Client: The target is an invasion associated locus B family protein from Alphaproteobacteria, possibly just one domain: MPVTPRECTMLMIRRRWLLATLAAIATLGGASAQDVAAWRVECTGDGKALDCRAVQQLFQRVQNQGDRLLVAVLVRRPPDAKTAQMTMQLPLGVNLTEAIRVRVDGGAPERQPIQTCTNVGCFVSMSVNDKFLAAMRTGKELKLTVYDTNKKPVEMSLPLLGFALAYDKVKS

The starting nanobody, numbered sequentially along the chain, is: QVQLQESGGGLVQAGGSLRLSCAASGNTDGIYFMGWYRQAPGKEREFVAGIFFAVPNYADSVKGRFTISRDNAKNTVYLQMNSLKPEDTAVYYCAAEEGSRPEPYWGQGTQVTVSS

Predicted complex (target, then binder):
Amino acid sequence: MPVTPRECTMLMIRRRWLLATLAAIATLGGASAQDVAAWRVECTGDGKALDCRAVQQLFQRVQNQGDRLLVAVLVRRPPDAKTAQMTMQLPLGVNLTEAIRVRVDGGAPERQPIQTCTNVGCFVSMSVNDKFLAAMRTGKELKLTVYDTNKKPVEMSLPLLGFALAYDKVKS
Amino acid sequence: QVQLQESGGGLVQAGGSLRLSCAASGNTDGIYFMGWYRQAPGKEREFVAGIFFAVPNYADSVKGRFTISRDNAKNTVYLQMNSLKPEDTAVYYCAAEEGSRPEPYWGQGTQVTVSS
Repeated sequence: MPVTPRECTMLMIRRRWLLATLAAIATLGGASAQDVAAWRVECTGDGKALDCRAVQQLFQRVQNQGDRLLVAVLVRRPPDAKTAQMTMQLPLGVNLTEAIRVRVDGGAPERQPIQTCTNVGCFVSMSVNDKFLAAMRTGKELKLTVYDTNKKPVEMSLPLLGFALAYDKVKS
Repeated sequence: QVQLQESGGGLVQAGGSLRLSCAASGNTDGIYFMGWYRQAPGKEREFVAGIFFAVPNYADSVKGRFTISRDNAKNTVYLQMNSLKPEDTAVYYCAAEEGSRPEPYWGQGTQVTVSS
């Protein structure tokens, strides 16, 4: 009787104990904390062609209330465009009269106006020139500065680990 | 660093009202959220109300009874608690979150006790 359900169960228990030790490290978060997703590829299709983008998100996670988006970054390469396009989704309630700042690590910031807001957030789009794209492919963090209603800066950081791989899957 | 100072807790009869205050001091640049959580004995800390950028948010259990507001010049949030119920009895904690830091700042807490 070499393979029984009981022996498979015991192996699952051992693996859960090893995972529990790793999960104990993750219990430092508390009732609310920021959380960051991994870079991923998202595609939408209309039955004719796929429109793919590399996506990164930062959330405020609130225990018992779900997630609240702090910022999303989407990077695509339109088929006829010479440069990548980056779209940033910001929360409602940000200052609309101050341009946001976007930079990689300690590099020079790009200033961009907020272009429109809908019921799901405020949106900023920019062309990503070759220098900025190269910085994103090799850099550590993408840093976005938005402003509150008192014009005070709020800087948010998104890891760039995995961006190059996701973006390579997106461009044609 | 940010320090949070709460005030306004106390004992009140059911149906009554209280107003909590939380003042933030220190370097308040980068704060995108200020709000209130509560913890009743033997229960987990739960969200009550907060201002996310400029948008107020409420837990379902307090909608229509509690109102959060902010005085930006003073970096202070207020929680007006009306129609209080014994179930609202808890320690109320002020919290603030900033963009460059993954974890919130917490106040010491203020006791709210609603007698039946």

Where does it sit?

Consultant: Its CDR1 and CDR2 cover target strand residues L70, V146 and V154 and the loops carrying Q60, R68 and P91 to V94. CDR3 lies near target S32 and Q34. All structures and binding outcomes here are computed, not measured. Each round is compared with the baseline, the best design so far, which changes only when a variant beats it.

Client: Any binding benefit from F33N/F53H?

Consultant: None. It's a large predicted liability, with no reliable pose. In CDR2, F53 nestles against target P91, G93, V94, V146 and V154, while CDR1's F33 grazes target Q60 and R68. Polar replacements may suit these surfaces poorly, especially the hydrophobic patch around the binder's F53.

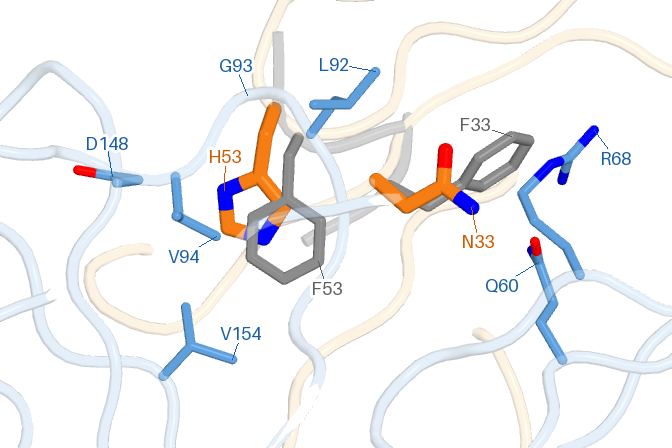
Binder F53H/F33N overlaid on the earlier pose near target Q60, R68, V94 and V154, with old side chains gray, new ones orange and target residues blue. Here and below, any dashes link polar atoms that lie close in one sampled model; some don't hold up in repeat predictions, and the text doesn't count them.

Client: Does F33M/V55P/P104V favour or disfavour binding?

Consultant: It strongly disfavours predicted binding, leaving the pose uncertain. Binder V55 rests on target L92, and binder P104 on target S32. Adding a proline to CDR2 and removing one from CDR3 could reshape both loops, though losing the F33 ring may also matter.

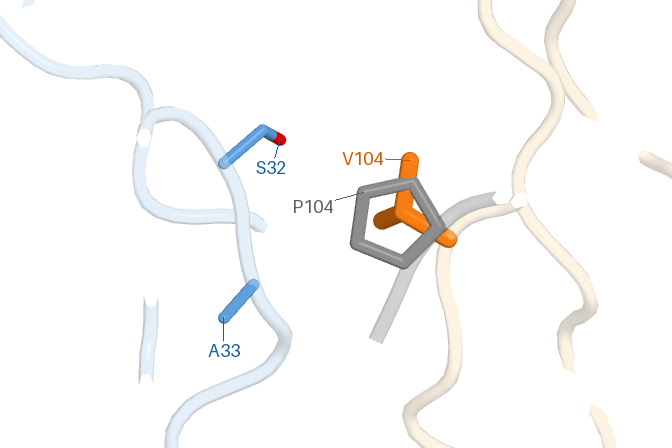
Binder P104V overlaid on the earlier pose, beside target S32 and A33.

Client: Your verdict on G30S/F52L/E97Q: tighter, looser or the same?

Consultant: Far looser in the prediction, with no convincing placement. Binder G30 makes a backbone hydrogen bond with target P153, F52 lies against target Q60, R68, L70 and P91, and E97 hydrogen-bonds to target S32 and Q60. Any of these could be disturbed.

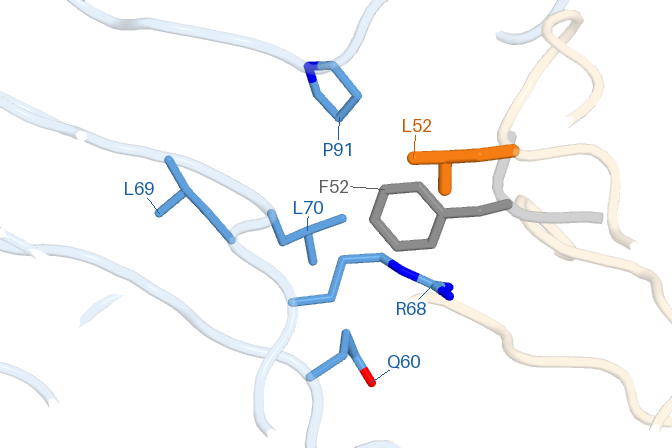
Binder F52L with target Q60, R68, L70 and P91.

Client: Is anything gained from V55I/N57Y?

Consultant: Yes, a predicted benefit, and this becomes the baseline. In CDR2, I55 keeps the contact with target L92 and adds G93. Where N57 only brushes target R68, Y57 packs against it. Aromatic rings sit well along arginine, so both mutations plausibly add buried surface.

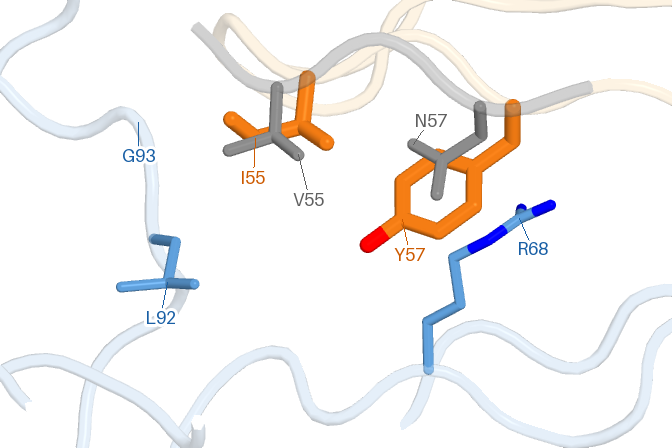
Binder V55I/N57Y with target R68, L92 and G93.

Client: How does F33N/Y57F affect binding?

Consultant: The modelled effect is heavily unfavourable, and no dependable pose emerges. Binder F33 now leans on target Q60, and asparagine removes its ring. F57 retains a ring for target R68 but loses the hydroxyl. F33N appears in an earlier setback too, making it the likelier suspect.

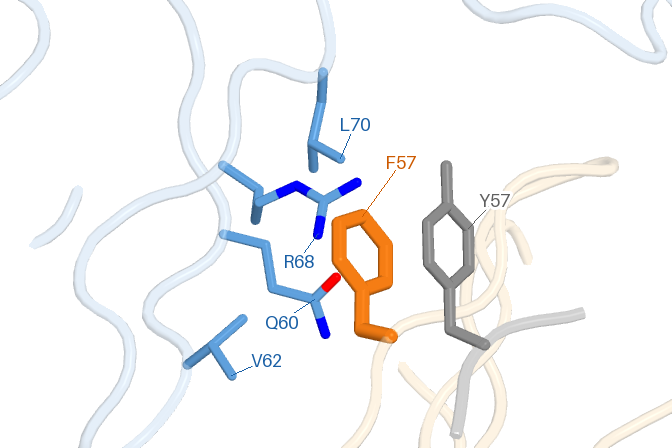
Binder Y57F with target Q60, V62, R68 and L70.

Client: Tighter or looser with F53W/Y57L?

Consultant: Looser, as predicted, so the baseline stays. Binder W53 keeps the phenylalanine's partners and adds target D148 and M156, while L57 still meets target R68. The contacts don't explain the loss. Tryptophan may crowd the patch, or leucine may suit arginine less well.

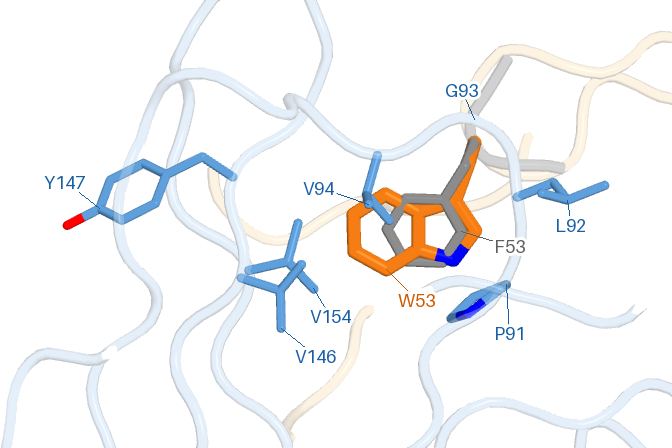
Binder F53W with target P91, V94, V146 and V154.

Client: Does G30A/Y32T/P102G bring any benefit?

Consultant: None. The predicted cost is large and the pose unresolved. CDR1's Y32 spans target Q60, L70 and V154, probably too far for threonine. Binder G30 and P102 make backbone hydrogen bonds to target P153 and Q34, respectively, which altered flexibility could upset.

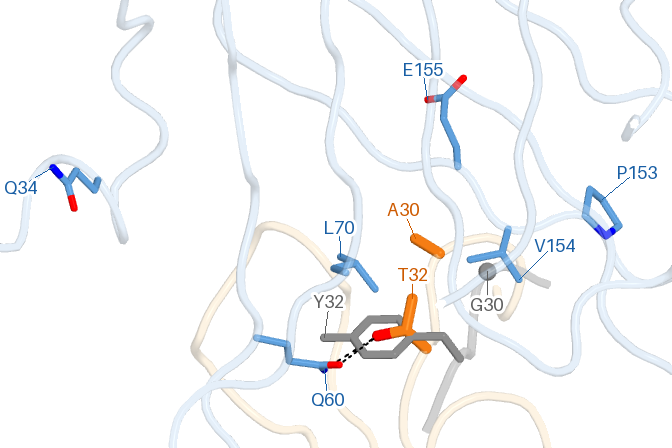
Binder Y32T/G30A with target Q60, L70, P153 and V154.

Client: Is F52M/P102T/E103D favourable or unfavourable?

Consultant: It favours predicted binding and becomes the baseline. Binder M52 keeps target Q60, R68 and L70 but loses P91. T102 preserves the backbone bond to target Q34, and D103 grazes target A33, where E103 has no lasting partner.

Elsewhere, binder F53 gains target D148 and binder N72 gains a hydrogen bond to target T149, while binder N75 loses its bond to target K152. Flexible methionine may let CDR2 settle differently, but no single mutation can take the credit.

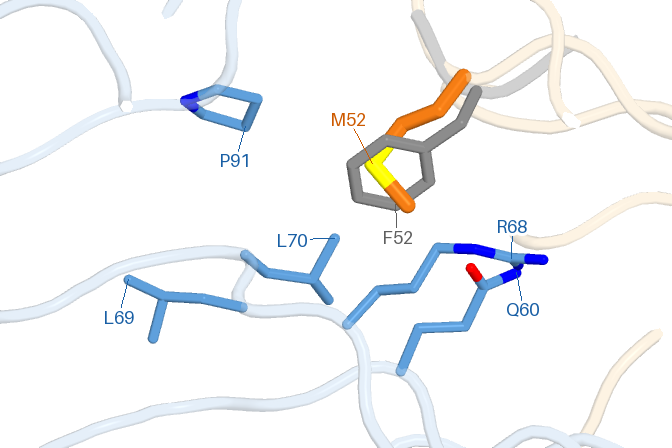
Binder F52M with target Q60, R68, L70 and P91.

Client: What's the verdict on G30Y/Y57M/Y58P?

Consultant: Much looser by prediction, without a credible pose. A bulky ring replaces the binder glycine bonded to target P153, and target R68 loses its aromatic partner. Binder Y58 only skims target Q65, but proline there could distort the backbone.

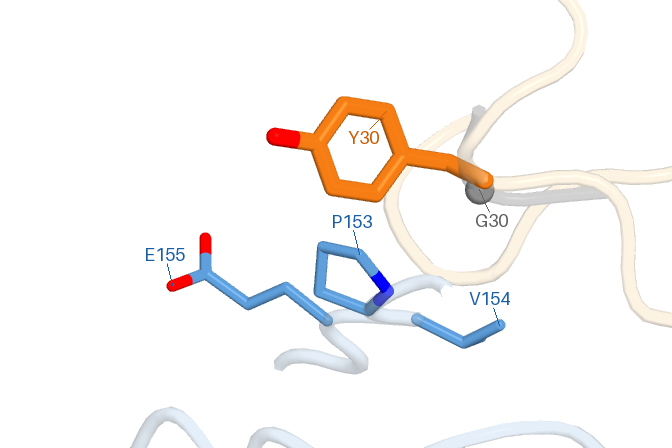
Binder G30Y overlaid on the earlier pose, beside target P153, V154 and E155.

Client: Any advantage in G30S/F53Y/A54L?

Consultant: None. It's a major computed liability, with no settled pose. Binder Y53 brings a hydroxyl to a largely hydrophobic patch. Binder G30 and A54 lie close against target P153 and G93, respectively, where larger side chains may not fit.

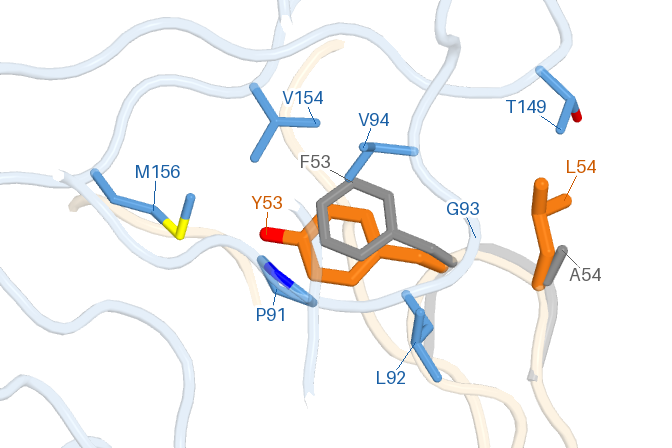
Binder F53Y/A54L overlaid on the earlier pose, near target P91, G93, V94 and V154.

Client: Does G30W/I55M/A59T help or hinder binding?

Consultant: It greatly hinders modelled binding, and the placement is unreliable. Binder I55 covers target L92 and G93, while A59 hardly reaches target Q65. Tryptophan replacing the glycine beside target P153 is the most drastic change, though its effect isn't isolated.

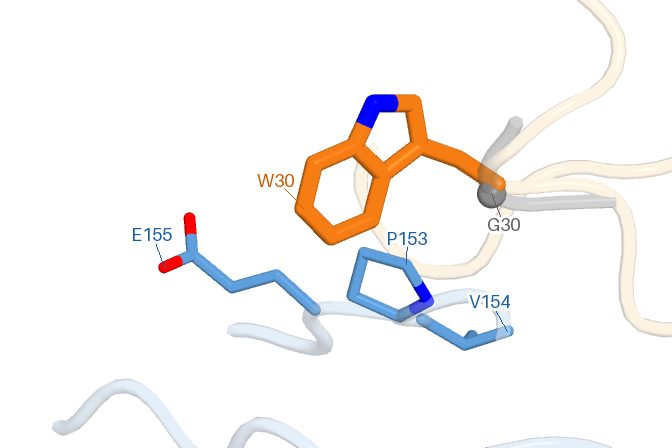
Binder G30W overlaid on the earlier pose, beside target P153, V154 and E155.

Client: Tighter, looser or unchanged with F33Y/A54T/E98K?

Consultant: Tighter in the prediction, and it becomes the baseline. Binder Y33 keeps target Q60 and adds V62, plausibly because tyrosine preserves the ring while reaching farther. T54 only brushes target G93 and T149, whereas A54 packs against G93. K98 has no lasting contact, giving up E98's backbone bond to target Q34.

Binder R101 and T102 also release target Q34. Meanwhile R101 settles on target L58, and M52 picks up target P91. CDR3 seems to shift, so the gain may come from the combination.

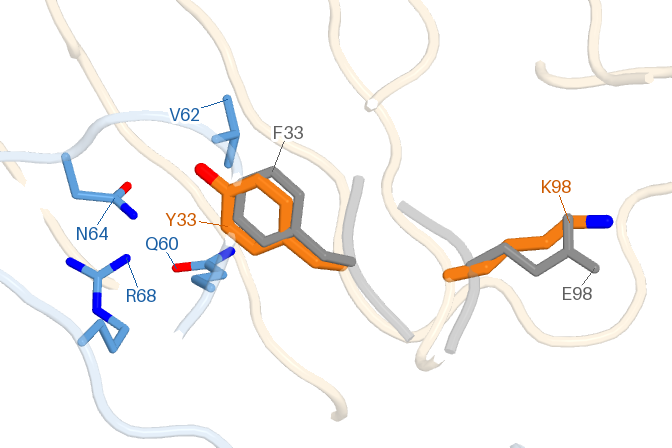
Binder F33Y/E98K with target Q60, V62, N64 and R68.

Client: Does binding benefit from G30L/R101L?

Consultant: No, it's a severe predicted liability, with no trustworthy pose. Leucine could in principle replace binder R101 against target L58, but it is shorter and uncharged. Binder G30 now only grazes target P153 and V154, so any need for glycine may reflect loop shape.

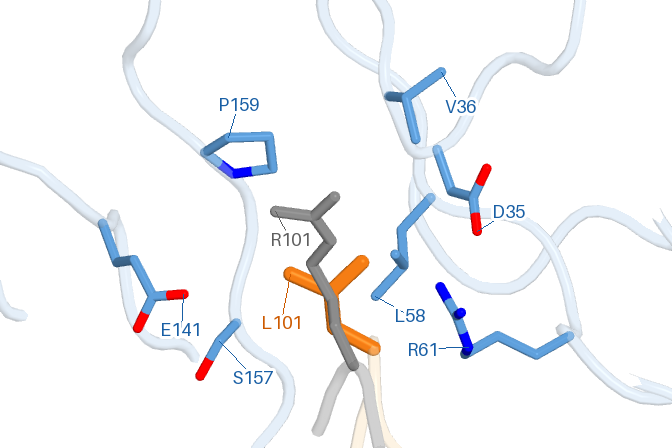
Binder R101L overlaid on the earlier pose, near target L58, R61 and S157.

Client: Does Y32R/F53N/T54S work for or against binding?

Consultant: Strongly against, in the model, which yields no clear pose. Binder Y32 and F53 flank target V154, and F53 now reaches target M156 too. Charged and polar replacements probably cover this surface badly. Binder T54 has little contact to lose.

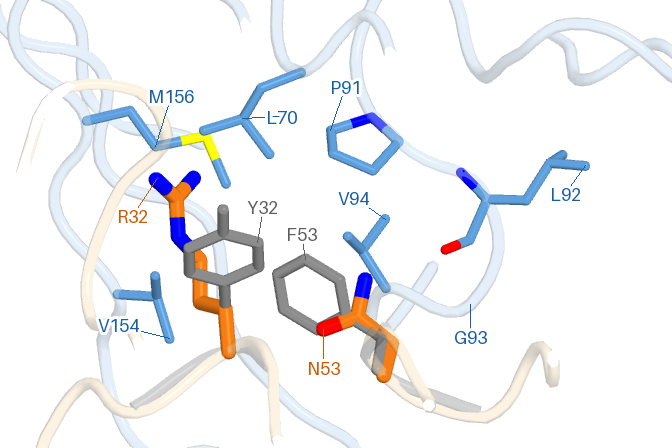
Binder F53N/Y32R overlaid on the earlier pose, near target L70, P91, V94 and V154.

Client: And your verdict on Y32R/F53L/G99T?

Consultant: Predicted binding is far looser, and the pose indeterminate. Leucine keeps binder position 53 hydrophobic, but arginine again faces target L70 and V154. Binder G99 skims target L58 and V154 to S157, where a branched threonine might crowd the strand.

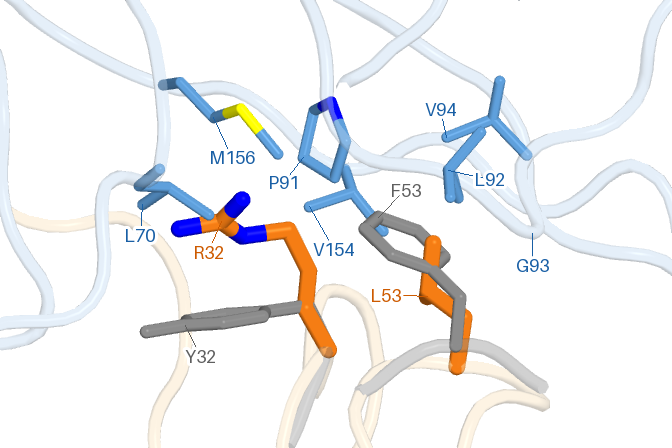
Binder F53L/Y32R overlaid on the earlier pose, near target L70, V94, V154 and M156.

Client: Any gain from Y32N/Y33P/R101D?

Consultant: None. The expected penalty is large, with no firm pose. CDR1 loses both rings covering target Q60, V62, L70 and V154. Binder D101 also reverses a charge and offers little nonpolar surface to target L58.

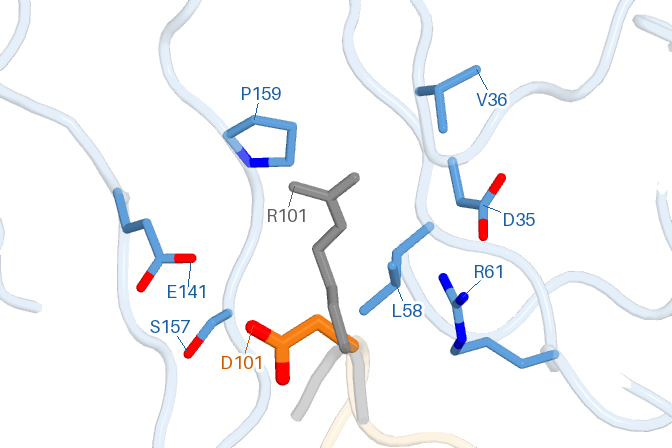
Binder R101D overlaid on the earlier pose, near target L58, R61 and S157.

Client: Does Y33T/F53W favour or disfavour binding?

Consultant: It sharply disfavours predicted binding, and the nanobody sits differently. Binder T33 makes no lasting contact, abandoning target Q60 and V62. W53 keeps target P91, V94, V146 and M156, trades G93, D148 and V154 for L70 and L92, and hydrogen-bonds to the L92 backbone. Those additions apparently don't compensate.

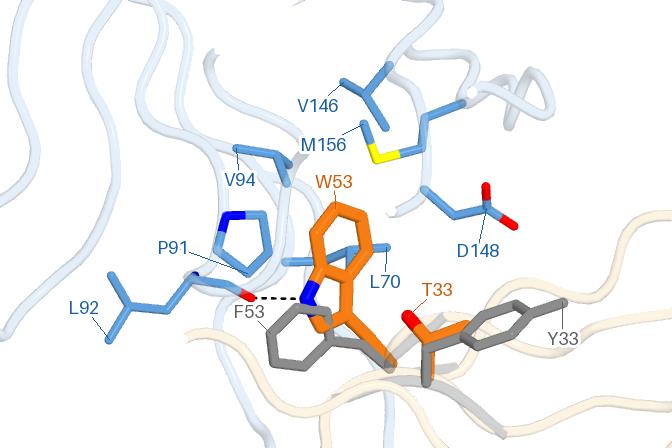
Binder F53W/Y33T with the old binder overlaid on the new pose, near target L70, P91, L92 and M156.

Client: Which design is best overall?

Consultant: The one carrying F33Y/F52M/A54T/V55I/N57Y/E98K/P102T/E103D. Its predicted binding is far better than the start's, and its interface is confidently modelled: QVQLQESGGGLVQAGGSLRLSCAASGNTDGIYYMGWYRQAPGKEREFVAGIMFTIPYYADSVKGRFTISRDNAKNTVYLQMNSLKPEDTAVYYCAAEKGSRTDPYWGQGTQVTVSS

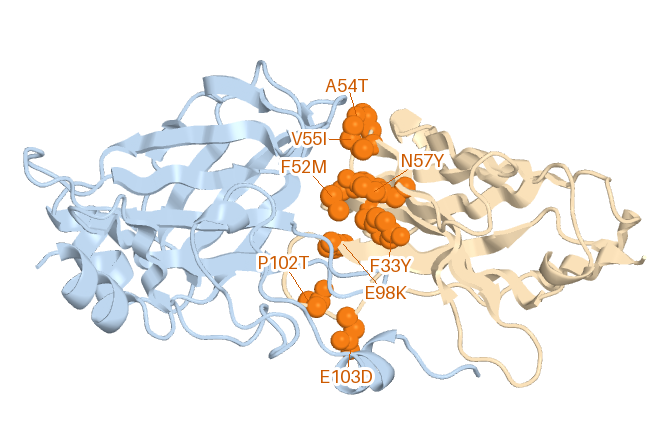
The final complex, with the target pale blue, the binder pale orange and side chains that differ from the start as orange spheres.

Client: So what does this target want from a binder?

Consultant: The predictions favour an aromatic core. Binder F53 covers the patch around target P91, V94, V146, V154 and M156, Y32 covers target L70 and V154, and Y33 meets target Q60 and V62. Around these, they favour flexible, hydrophobic M52 on target L70 and P91, branched I55 on target L92, and aromatic Y57 on target R68.

At the rim of the best model, acidic binder D103 forms a salt bridge with target R61, and E97 hydrogen-bonds to the target backbone at R61 and V62. Binder R101 lies on target L58, while framework Y37 and W106 pack against target V62.

The predictions argue against replacing binder G30, Y32 or F53, removing the ring at 33, or adding prolines to CDR1 or CDR2. Every round combines mutations, so these preferences are inferences from recurring patterns.